Editing a minibinder against a Pseudomonadota DNA-binding response regulator

Target sequence: MDVSATAPSDVTKVLIIDDDPIICAIATRILSEAGYDVICVANGEDAMDIAWYEAPDIVLLDCGLPGKPGMTLLNEFRASARFRAIPIVMMTSRRSQWSERIAREHGANAYIRKPFDARNLLIEVARVFSGL

Starting minibinder: DDDDEDEELIEIVKFLIITLKKIKYYITVYVPDDDLFKKIAKYIEEYIKLFYKILPEIKAGENTDEIKRQIDKGEDAVEVLQNYVEEARKKQ

Folding the sequences together gives this model.
Amino acid sequence: MDVSATAPSDVTKVLIIDDDPIICAIATRILSEAGYDVICVANGEDAMDIAWYEAPDIVLLDCGLPGKPGMTLLNEFRASARFRAIPIVMMTSRRSQWSERIAREHGANAYIRKPFDARNLLIEVARVFSGL
Amino acid sequence: DDDDEDEELIEIVKFLIITLKKIKYYITVYVPDDDLFKKIAKYIEEYIKLFYKILPEIKAGENTDEIKRQIDKGEDAVEVLQNYVEEARKKQ
């Protein structure tokens, strides 16, 4: 079986799970200008259902979600047969005690500490989508 | 000391309000037809409203974890926005 025989759609879909509307708006603009299709979800409780419906290729997951912690969502994605292998980039606040090592130990593929800029965001998203 | 921490948080919130007002003025005057910045101007108004609500709560000694979380997220959002607006300015 040719490992490159099945390509994703022409447009890579990114699901952003973050309750901050400014973060979502800026990240959407950066990623959309780079050719990604972007969907934002502010409510962590809805994230898994929306992921099922939207079938994203990549997830950007905020650690500091109200109500349902980002770590809980990360574990839910990894426990799901459907999403066990989906690329996930964790995003953390500047003052978060989360480390990249801890995020990776729980199954994250990459890690961005806020605040981000366009370069940092695009590099990490491209890296996890390509698989290296 | 709690009083020193509250004073630091108050100064951070005041700075965030001022910075948000400056950014809103810039995008409204210099980039009025950009749909993203129109949305961002509305979100800026909501943040400013939130921070004006938080200031008296901090001054009253209500320094809860939720208030600290809102301030941390606000700092991150403002800096992400500042970075993006500055990059857009330089490309003109």

All structures and binding changes here come from a computer model judging predicted interfaces, not from measurements.

Round 1. What happens if the binder's isoleucine 44 goes to valine, tyrosine 47 to phenylalanine and lysine 73 to serine?

Prediction: Affinity decreases sharply, so the starting design remains the parent. Lys73, on the binder's third helix, forms salt bridges with the target's Asp19 and Asp62, whereas serine only hydrogen bonds to Asp20. Phe47 lacks the hydroxyl that bonded to that same Asp20, and position 44 stays marginal. This acidic patch probably needs charged or polar partners.

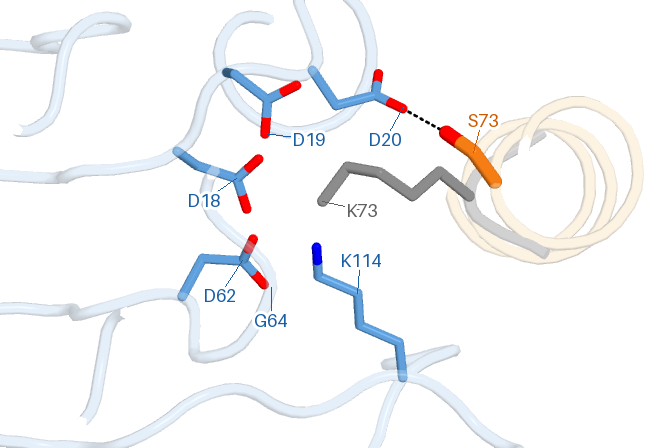
Lysine 73 to serine near target Asp19, Asp20 and Asp62, with the old side chain gray, the new one orange and target residues blue. The close-ups each come from a single predicted structure, whose polar contacts are dashed; the text follows the consensus of the predictions, so the two can differ.

Round 2. How does the binder fare with lysine 22 to glutamate, leucine 36 to valine, alanine 77 to methionine and glutamate 79 to glycine?

Prediction: It is predicted to bind better and becomes the parent. Met77 keeps alanine's contacts with the target's Ile22 and Ile23 and also reaches Asp20, while binder Asp76 gains a hydrogen bond to target Ser93. These gains may outweigh what is lost, including the salt bridge from position 79 to target Arg94 and the contact from position 36 to target Ala25. Binder position 22 makes no lasting contact.

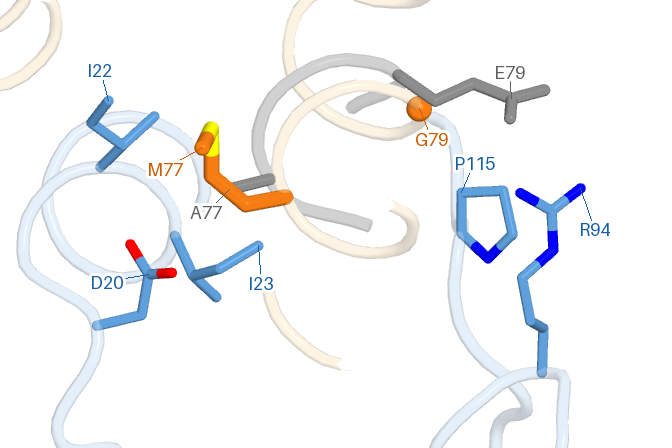
Alanine 77 to methionine and glutamate 79 to glycine, with target Asp20, Ile22, Ile23 and Arg94.

Round 3. What follows from isoleucine 12 to phenylalanine, aspartate 34 to glutamate, aspartate 76 to phenylalanine and tyrosine 84 to aspartate?

Prediction: Affinity is far lower, and the model cannot place the binder reliably. In the parent, Asp76 hydrogen bonds to the target's Ser93 and Arg94 backbone, which a phenyl ring cannot do. Tyr84 covers the target's Ile26 and Ile30, greasy surroundings that probably suit aspartate poorly.

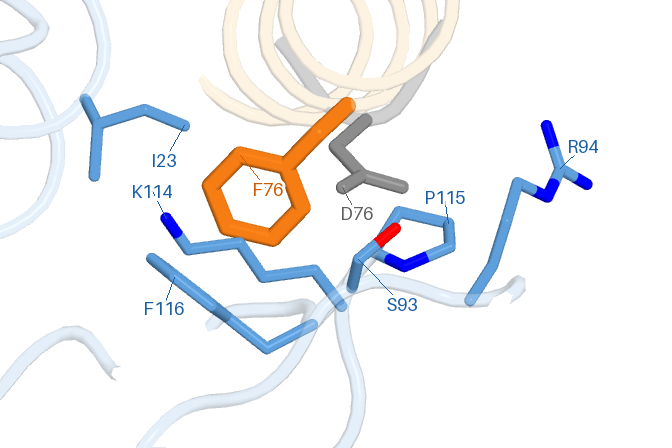
Aspartate 76 to phenylalanine, laid onto the parent's pose near target Ser93, Arg94 and Lys114.

Round 4. What about isoleucine 12 to valine, aspartate 34 to glutamate, aspartate 72 to asparagine and tyrosine 84 to asparagine?

Prediction: The predicted effect is negative. Asn72 gives up the salt bridge to the target's Arg95. Asn84 bonds to the target's Phe116 backbone but leaves Arg29 and Ile30, suggesting that a small amide is a poor trade for a ring. Glu34 still pairs with target Arg29 but sits near the like-charged Glu33.

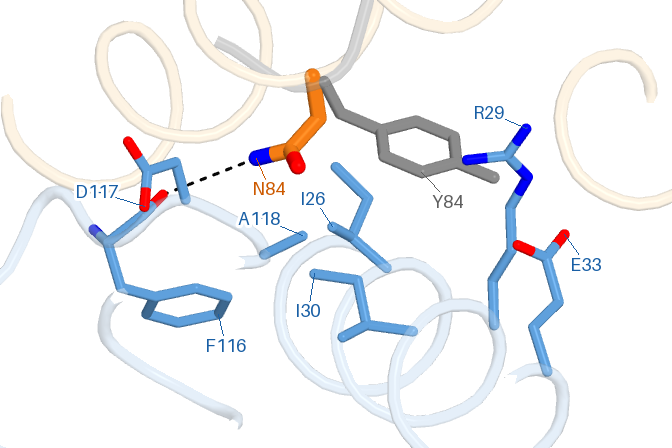
Tyrosine 84 to asparagine, with target Ile26, Arg29, Ile30 and Phe116.

Round 5. Suppose arginine 69 goes to methionine, glutamate 75 to lysine and leucine 81 to aspartate?

Prediction: Affinity drops steeply, and no dependable complex emerges. The parent's Leu81 rests on the target's Ile22 and Ile26, where burying a carboxylate would be costly. Lys75 would also turn an attraction to target Arg95 into a likely repulsion.

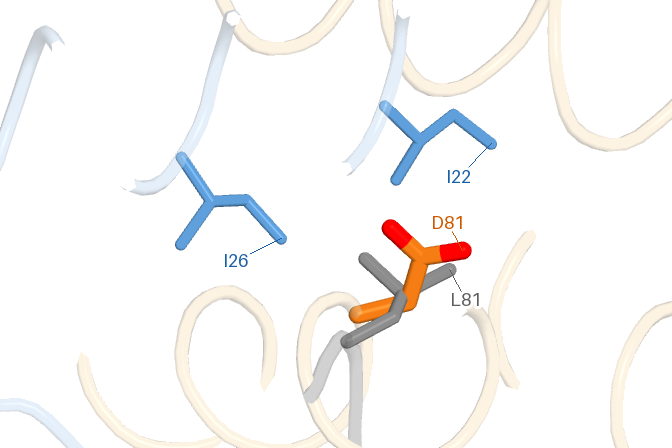
Leucine 81 to aspartate, laid onto the parent's pose beside target Ile22 and Ile26.

Round 6. What comes of aspartate 72 to glutamate, aspartate 76 to glutamine, valine 80 to glutamate and leucine 81 to valine?

Prediction: The variant is predicted to bind far worse, and its placement is uncertain. The parent's Val80 nestles among the target's Ile23, Ile26, Pro115 and Phe116. A charge in this nonpolar hollow is a plausible cause, though the other edits also disturb contacting residues.

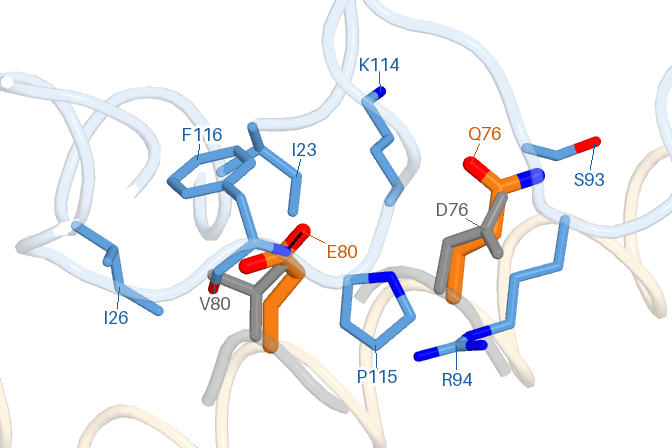
Valine 80 to glutamate and aspartate 76 to glutamine, with target Ile23, Ile26, Ser93 and Phe116.

Round 7. And isoleucine 44 to phenylalanine, glutamate 75 to alanine and valine 80 to isoleucine?

Prediction: Affinity decreases. Ile80 keeps valine's neighbors and adds the target's Lys114, but binder Leu81 loses target Ile22 and binder Tyr84 loses target Ile30, so the extra bulk may shift the helix. Ala75 forfeits the salt bridge to target Arg95, and Phe44 finds no stable partner.

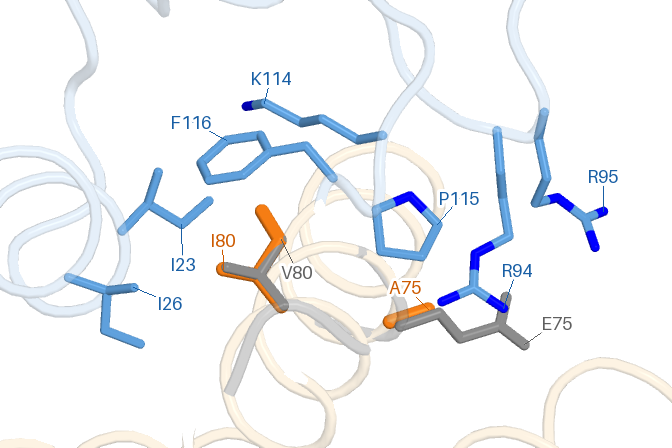
Valine 80 to isoleucine and glutamate 75 to alanine, with target Ile23, Ile26, Arg95 and Lys114.

Round 8. What is the effect of valine 36 to methionine, glutamate 75 to aspartate, aspartate 76 to threonine and valine 80 to glutamate?

Prediction: It is strongly negative, with no trustworthy binding arrangement. Glutamate again replaces the valine that fills the target's nonpolar hollow. Thr76 also removes a negative charge beside the target's Arg94 and Lys114, which may add to the damage.

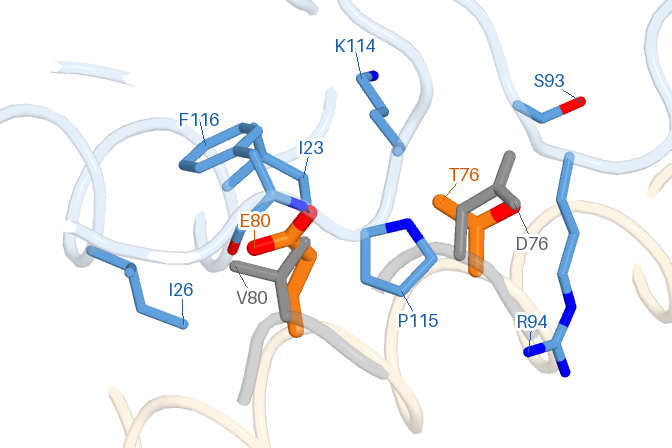
Valine 80 to glutamate and aspartate 76 to threonine, with target Ile23, Ile26, Arg94 and Lys114.

Round 9. How do tyrosine 47 to phenylalanine, methionine 77 to isoleucine and tyrosine 84 to glutamine play out?

Prediction: Affinity is much lower. Each site loses something on the target: Phe47 lets go of Asp20, Ile77 of Ile23, and Gln84 of Arg29 and Ile30. Binder Lys73 also loses its bridge to target Asp62. The losses probably add up.

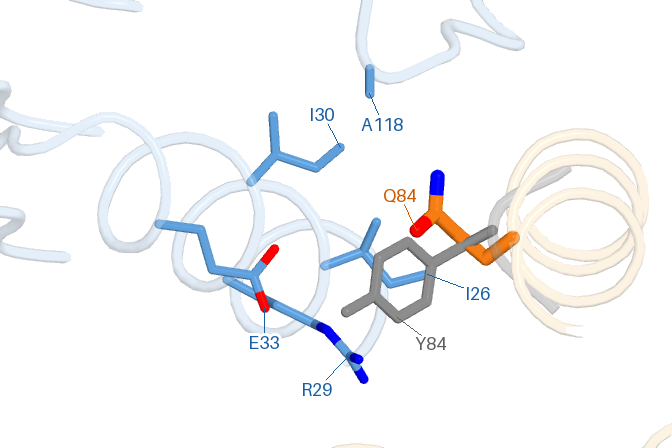
Tyrosine 84 to glutamine, with target Ile26, Arg29 and Ile30.

Round 10. What if arginine 69 goes to glutamine, aspartate 72 to glutamate and methionine 77 to isoleucine?

Prediction: The design is predicted to bind worse. This time Ile77 keeps all of methionine's partners, and Gln69 gives up only glancing contacts. Glu72 trades the salt bridge with target Arg95 for a hydrogen bond to target Ser93, which binder Asp76 stops making. The longer acid may be competing with its neighbor.

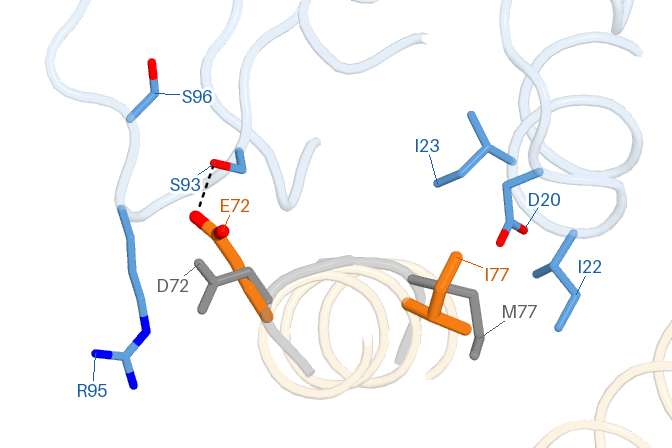
Methionine 77 to isoleucine and aspartate 72 to glutamate, with target Ile22, Ile23, Ser93 and Arg95.

Round 11. Where do tyrosine 43 to leucine, tyrosine 47 to lysine and tyrosine 84 to phenylalanine lead?

Prediction: Affinity increases, and this variant becomes the parent. On the second helix, Lys47 replaces a hydrogen bond to the target's Asp20 with a salt bridge, while Leu43 still meets Pro21 and Ile22. Phe84 keeps the ring against target Ile26, Arg29 and Ile30. Binder Arg69 now pairs with target Asp19 and touches Leu65. Better charge matching is a likely reason, though no edit is tested alone.

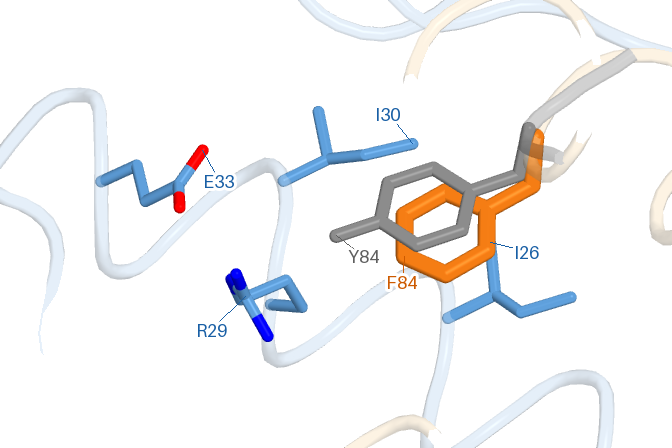
Tyrosine 84 to phenylalanine, with target Ile26, Arg29 and Ile30.

Round 12. What results from isoleucine 40 to phenylalanine, glutamate 75 to alanine, aspartate 76 to glutamine and phenylalanine 84 to leucine?

Prediction: A large decrease in affinity. Phe40 gains contact with the target's Ala25, Ile26 and Arg29, but Leu84 misses Ile30. Gln76 loses aspartate's hydrogen bonds, and neither position 75 nor Asp72 now bridges to target Arg95. The added packing apparently cannot replace these interactions.

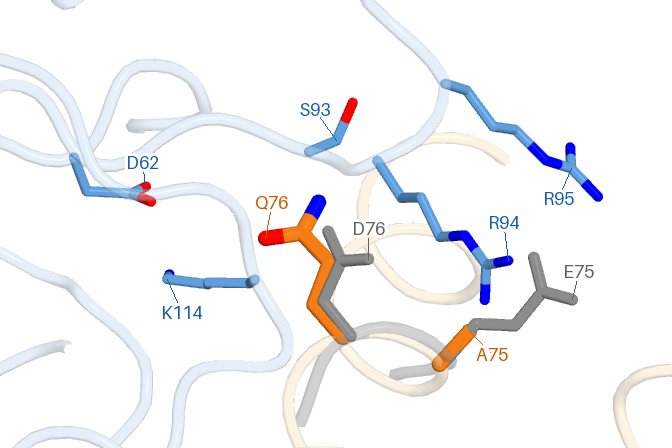
Aspartate 76 to glutamine and glutamate 75 to alanine, with target Ser93, Arg94 and Arg95.

Round 13. How about lysine 47 to tyrosine, leucine 81 to methionine and glutamate 87 to asparagine?

Prediction: The binder is predicted to bind much worse. Tyr47 returns from a salt bridge to a hydrogen bond with the target's Asp20, and Asn87 loses a bond to the target's Ala118 backbone. Met81 keeps target Ile22 and Ile26, although nearby Met77 slips off Ile23. These modest changes do not fully explain the size of the drop.

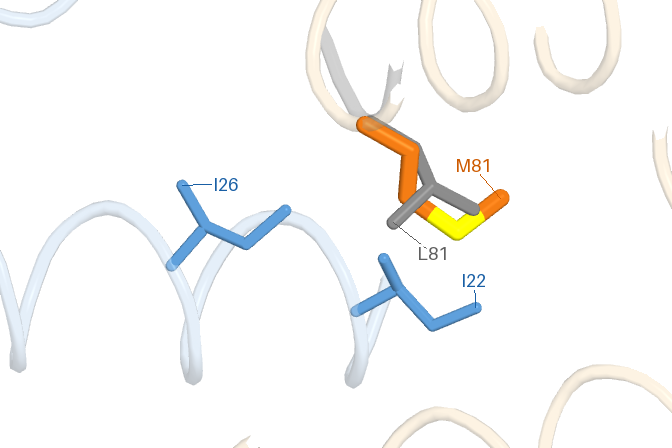
Leucine 81 to methionine, with target Ile22 and Ile26.

Round 14. What do arginine 69 to methionine, lysine 73 to glutamate and asparagine 83 to histidine do?

Prediction: Affinity is lower. The parent's Lys73 bridges to the target's Asp18, Asp19 and Asp62, whereas glutamate brings a like charge near Asp19. Met69 abandons Asp19 too, so lost electrostatic attraction is the likely cause. His83 touches target Pro115 but drops the bond to the Phe116 backbone.

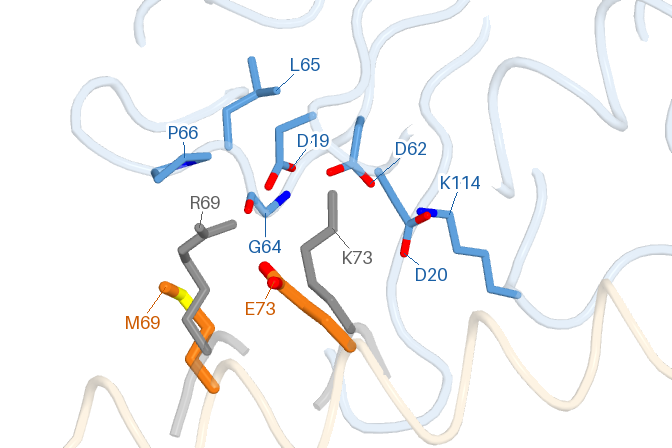
Lysine 73 to glutamate and arginine 69 to methionine, with target Asp19, Asp62, Gly64 and Leu65.

Round 15. What happens with glutamate 66 to valine, valine 80 to methionine, phenylalanine 84 to glutamate and glutamate 87 to alanine?

Prediction: Affinity falls substantially. Glu84 bonds to the target's Ala118 backbone, as Glu87 did before, but puts a charge against Ile26 and Ile30, which is probably unfavorable. Met80 reaches target Lys114, as isoleucine did, and may crowd the hollow. Position 66 loses only a faint contact.

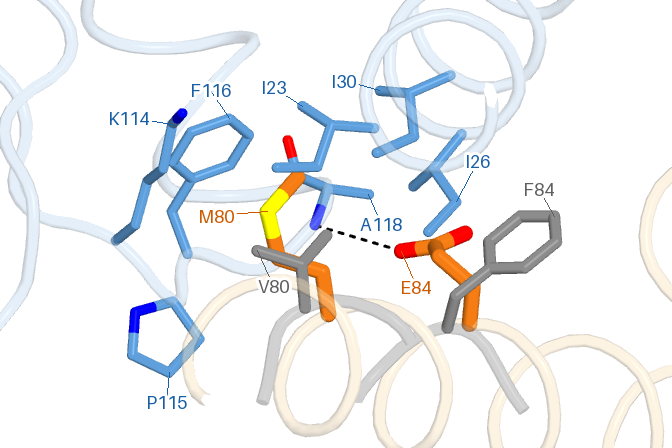
Valine 80 to methionine and phenylalanine 84 to glutamate, with target Ile23, Ile26, Ile30 and Ala118.

Round 16. Suppose valine 36 goes to isoleucine, lysine 73 to tyrosine and valine 80 to alanine?

Prediction: The predicted effect is strongly negative. Tyr73 exchanges its salt bridges for contact with the target's Gly64. Ala80 no longer reaches target Ile23 or Ile26, probably leaving the hollow underfilled. Ile36 meets target Arg29 just as valine does.

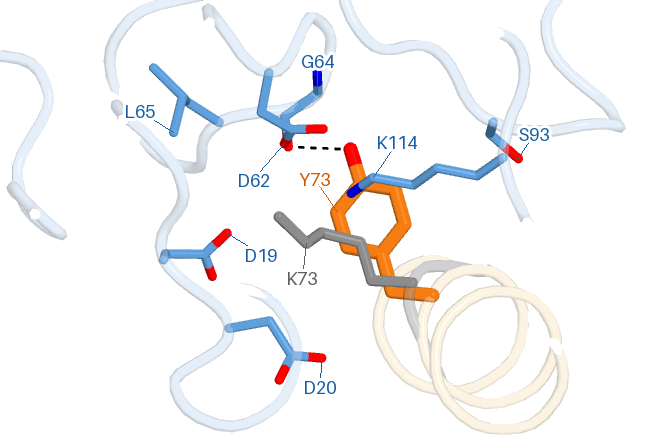
Lysine 73 to tyrosine, with target Asp19, Asp62 and Gly64.

Round 17. What follows from leucine 43 to tyrosine, arginine 69 to asparagine, glutamate 75 to arginine and phenylalanine 84 to tyrosine?

Prediction: The variant is predicted to bind worse. Both tyrosines preserve the packing, and Tyr84 adds a hydrogen bond to the target's Arg29. Charge is the likelier problem: Arg75 faces the target's Arg94 and Arg95, Asn69 loses Asp19, and binder Lys73 parts from target Asp18 and Asp62.

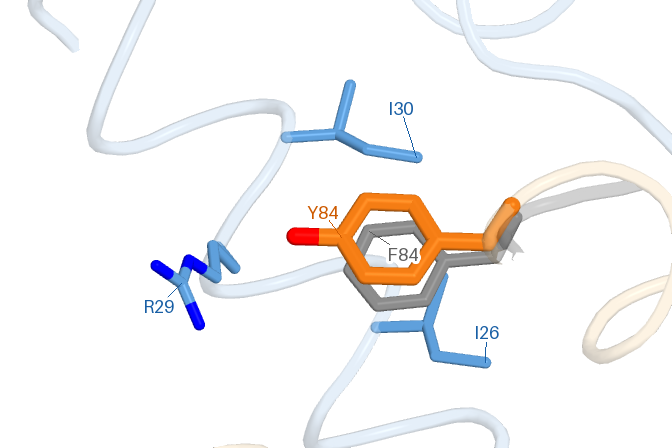
Phenylalanine 84 to tyrosine, with target Ile26, Arg29 and Ile30.

Round 18. And arginine 69 to asparagine, aspartate 76 to glutamine and phenylalanine 84 to leucine?

Prediction: Affinity is far lower. Asn69 only grazes the target's Gly64, Gln76 stays beside Ser93 without aspartate's hydrogen bonds, and Leu84 retains only Ile26. Polar anchoring and nonpolar coverage shrink together, and both probably contribute.

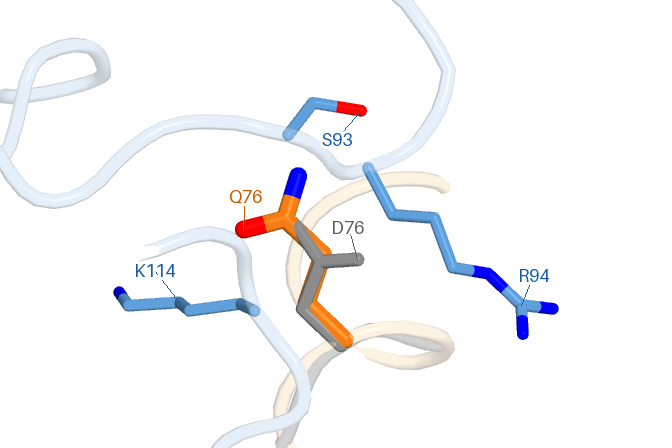
Aspartate 76 to glutamine, with target Ser93, Arg94 and Lys114.

The best design is the parent from round 11, which also carries the edits of round 2. Its modelled interface is confident, and its predicted affinity is far higher than the starting design's.

Final minibinder: DDDDEDEELIEIVKFLIITLKEIKYYITVYVPDDDVFKKIAKLIEEKIKLFYKILPEIKAGENTDEIKRQIDKGEDMVGVLQNFVEEARKKQ

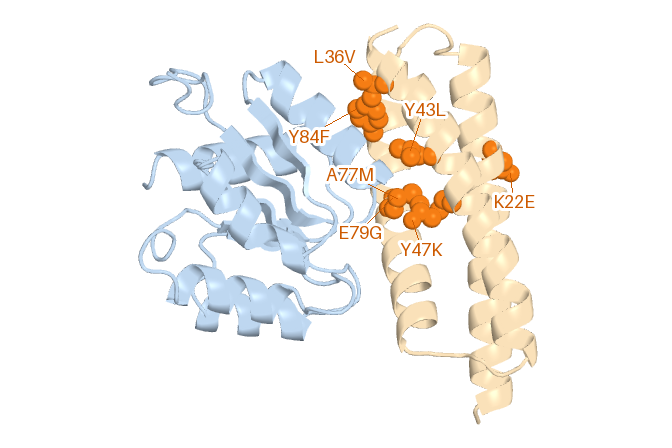
The whole final complex, with the target pale blue, the binder pale orange and side chains that differ from the start as orange spheres.

Because edits always come in groups, preferences at single positions are inferences. The predictions favor a nonpolar core against the target's Ile22, Ile23, Ile26 and Ile30, supplied mainly by the binder's third helix: Met77, a snug valine at 80, Leu81 and an aromatic ring at 84. Leu43 on the second helix covers the target's Pro21 and Ile22.

Around that core, they favor matched charges. Binder Lys47, Arg69 and Lys73 meet the target's acidic Asp18, Asp19, Asp20 and Asp62. Binder Asp72 and Glu75 pair with target Arg95, binder Asp34 pairs with target Arg29, and the short Asp76 hydrogen bonds to target Ser93 and the Arg94 backbone.

The predictions argue against acids at binder positions 80, 81 or 84, resizing Val80, removing the ring at 84, replacing Asp76, and neutralizing or reversing the charges at 73 and 75.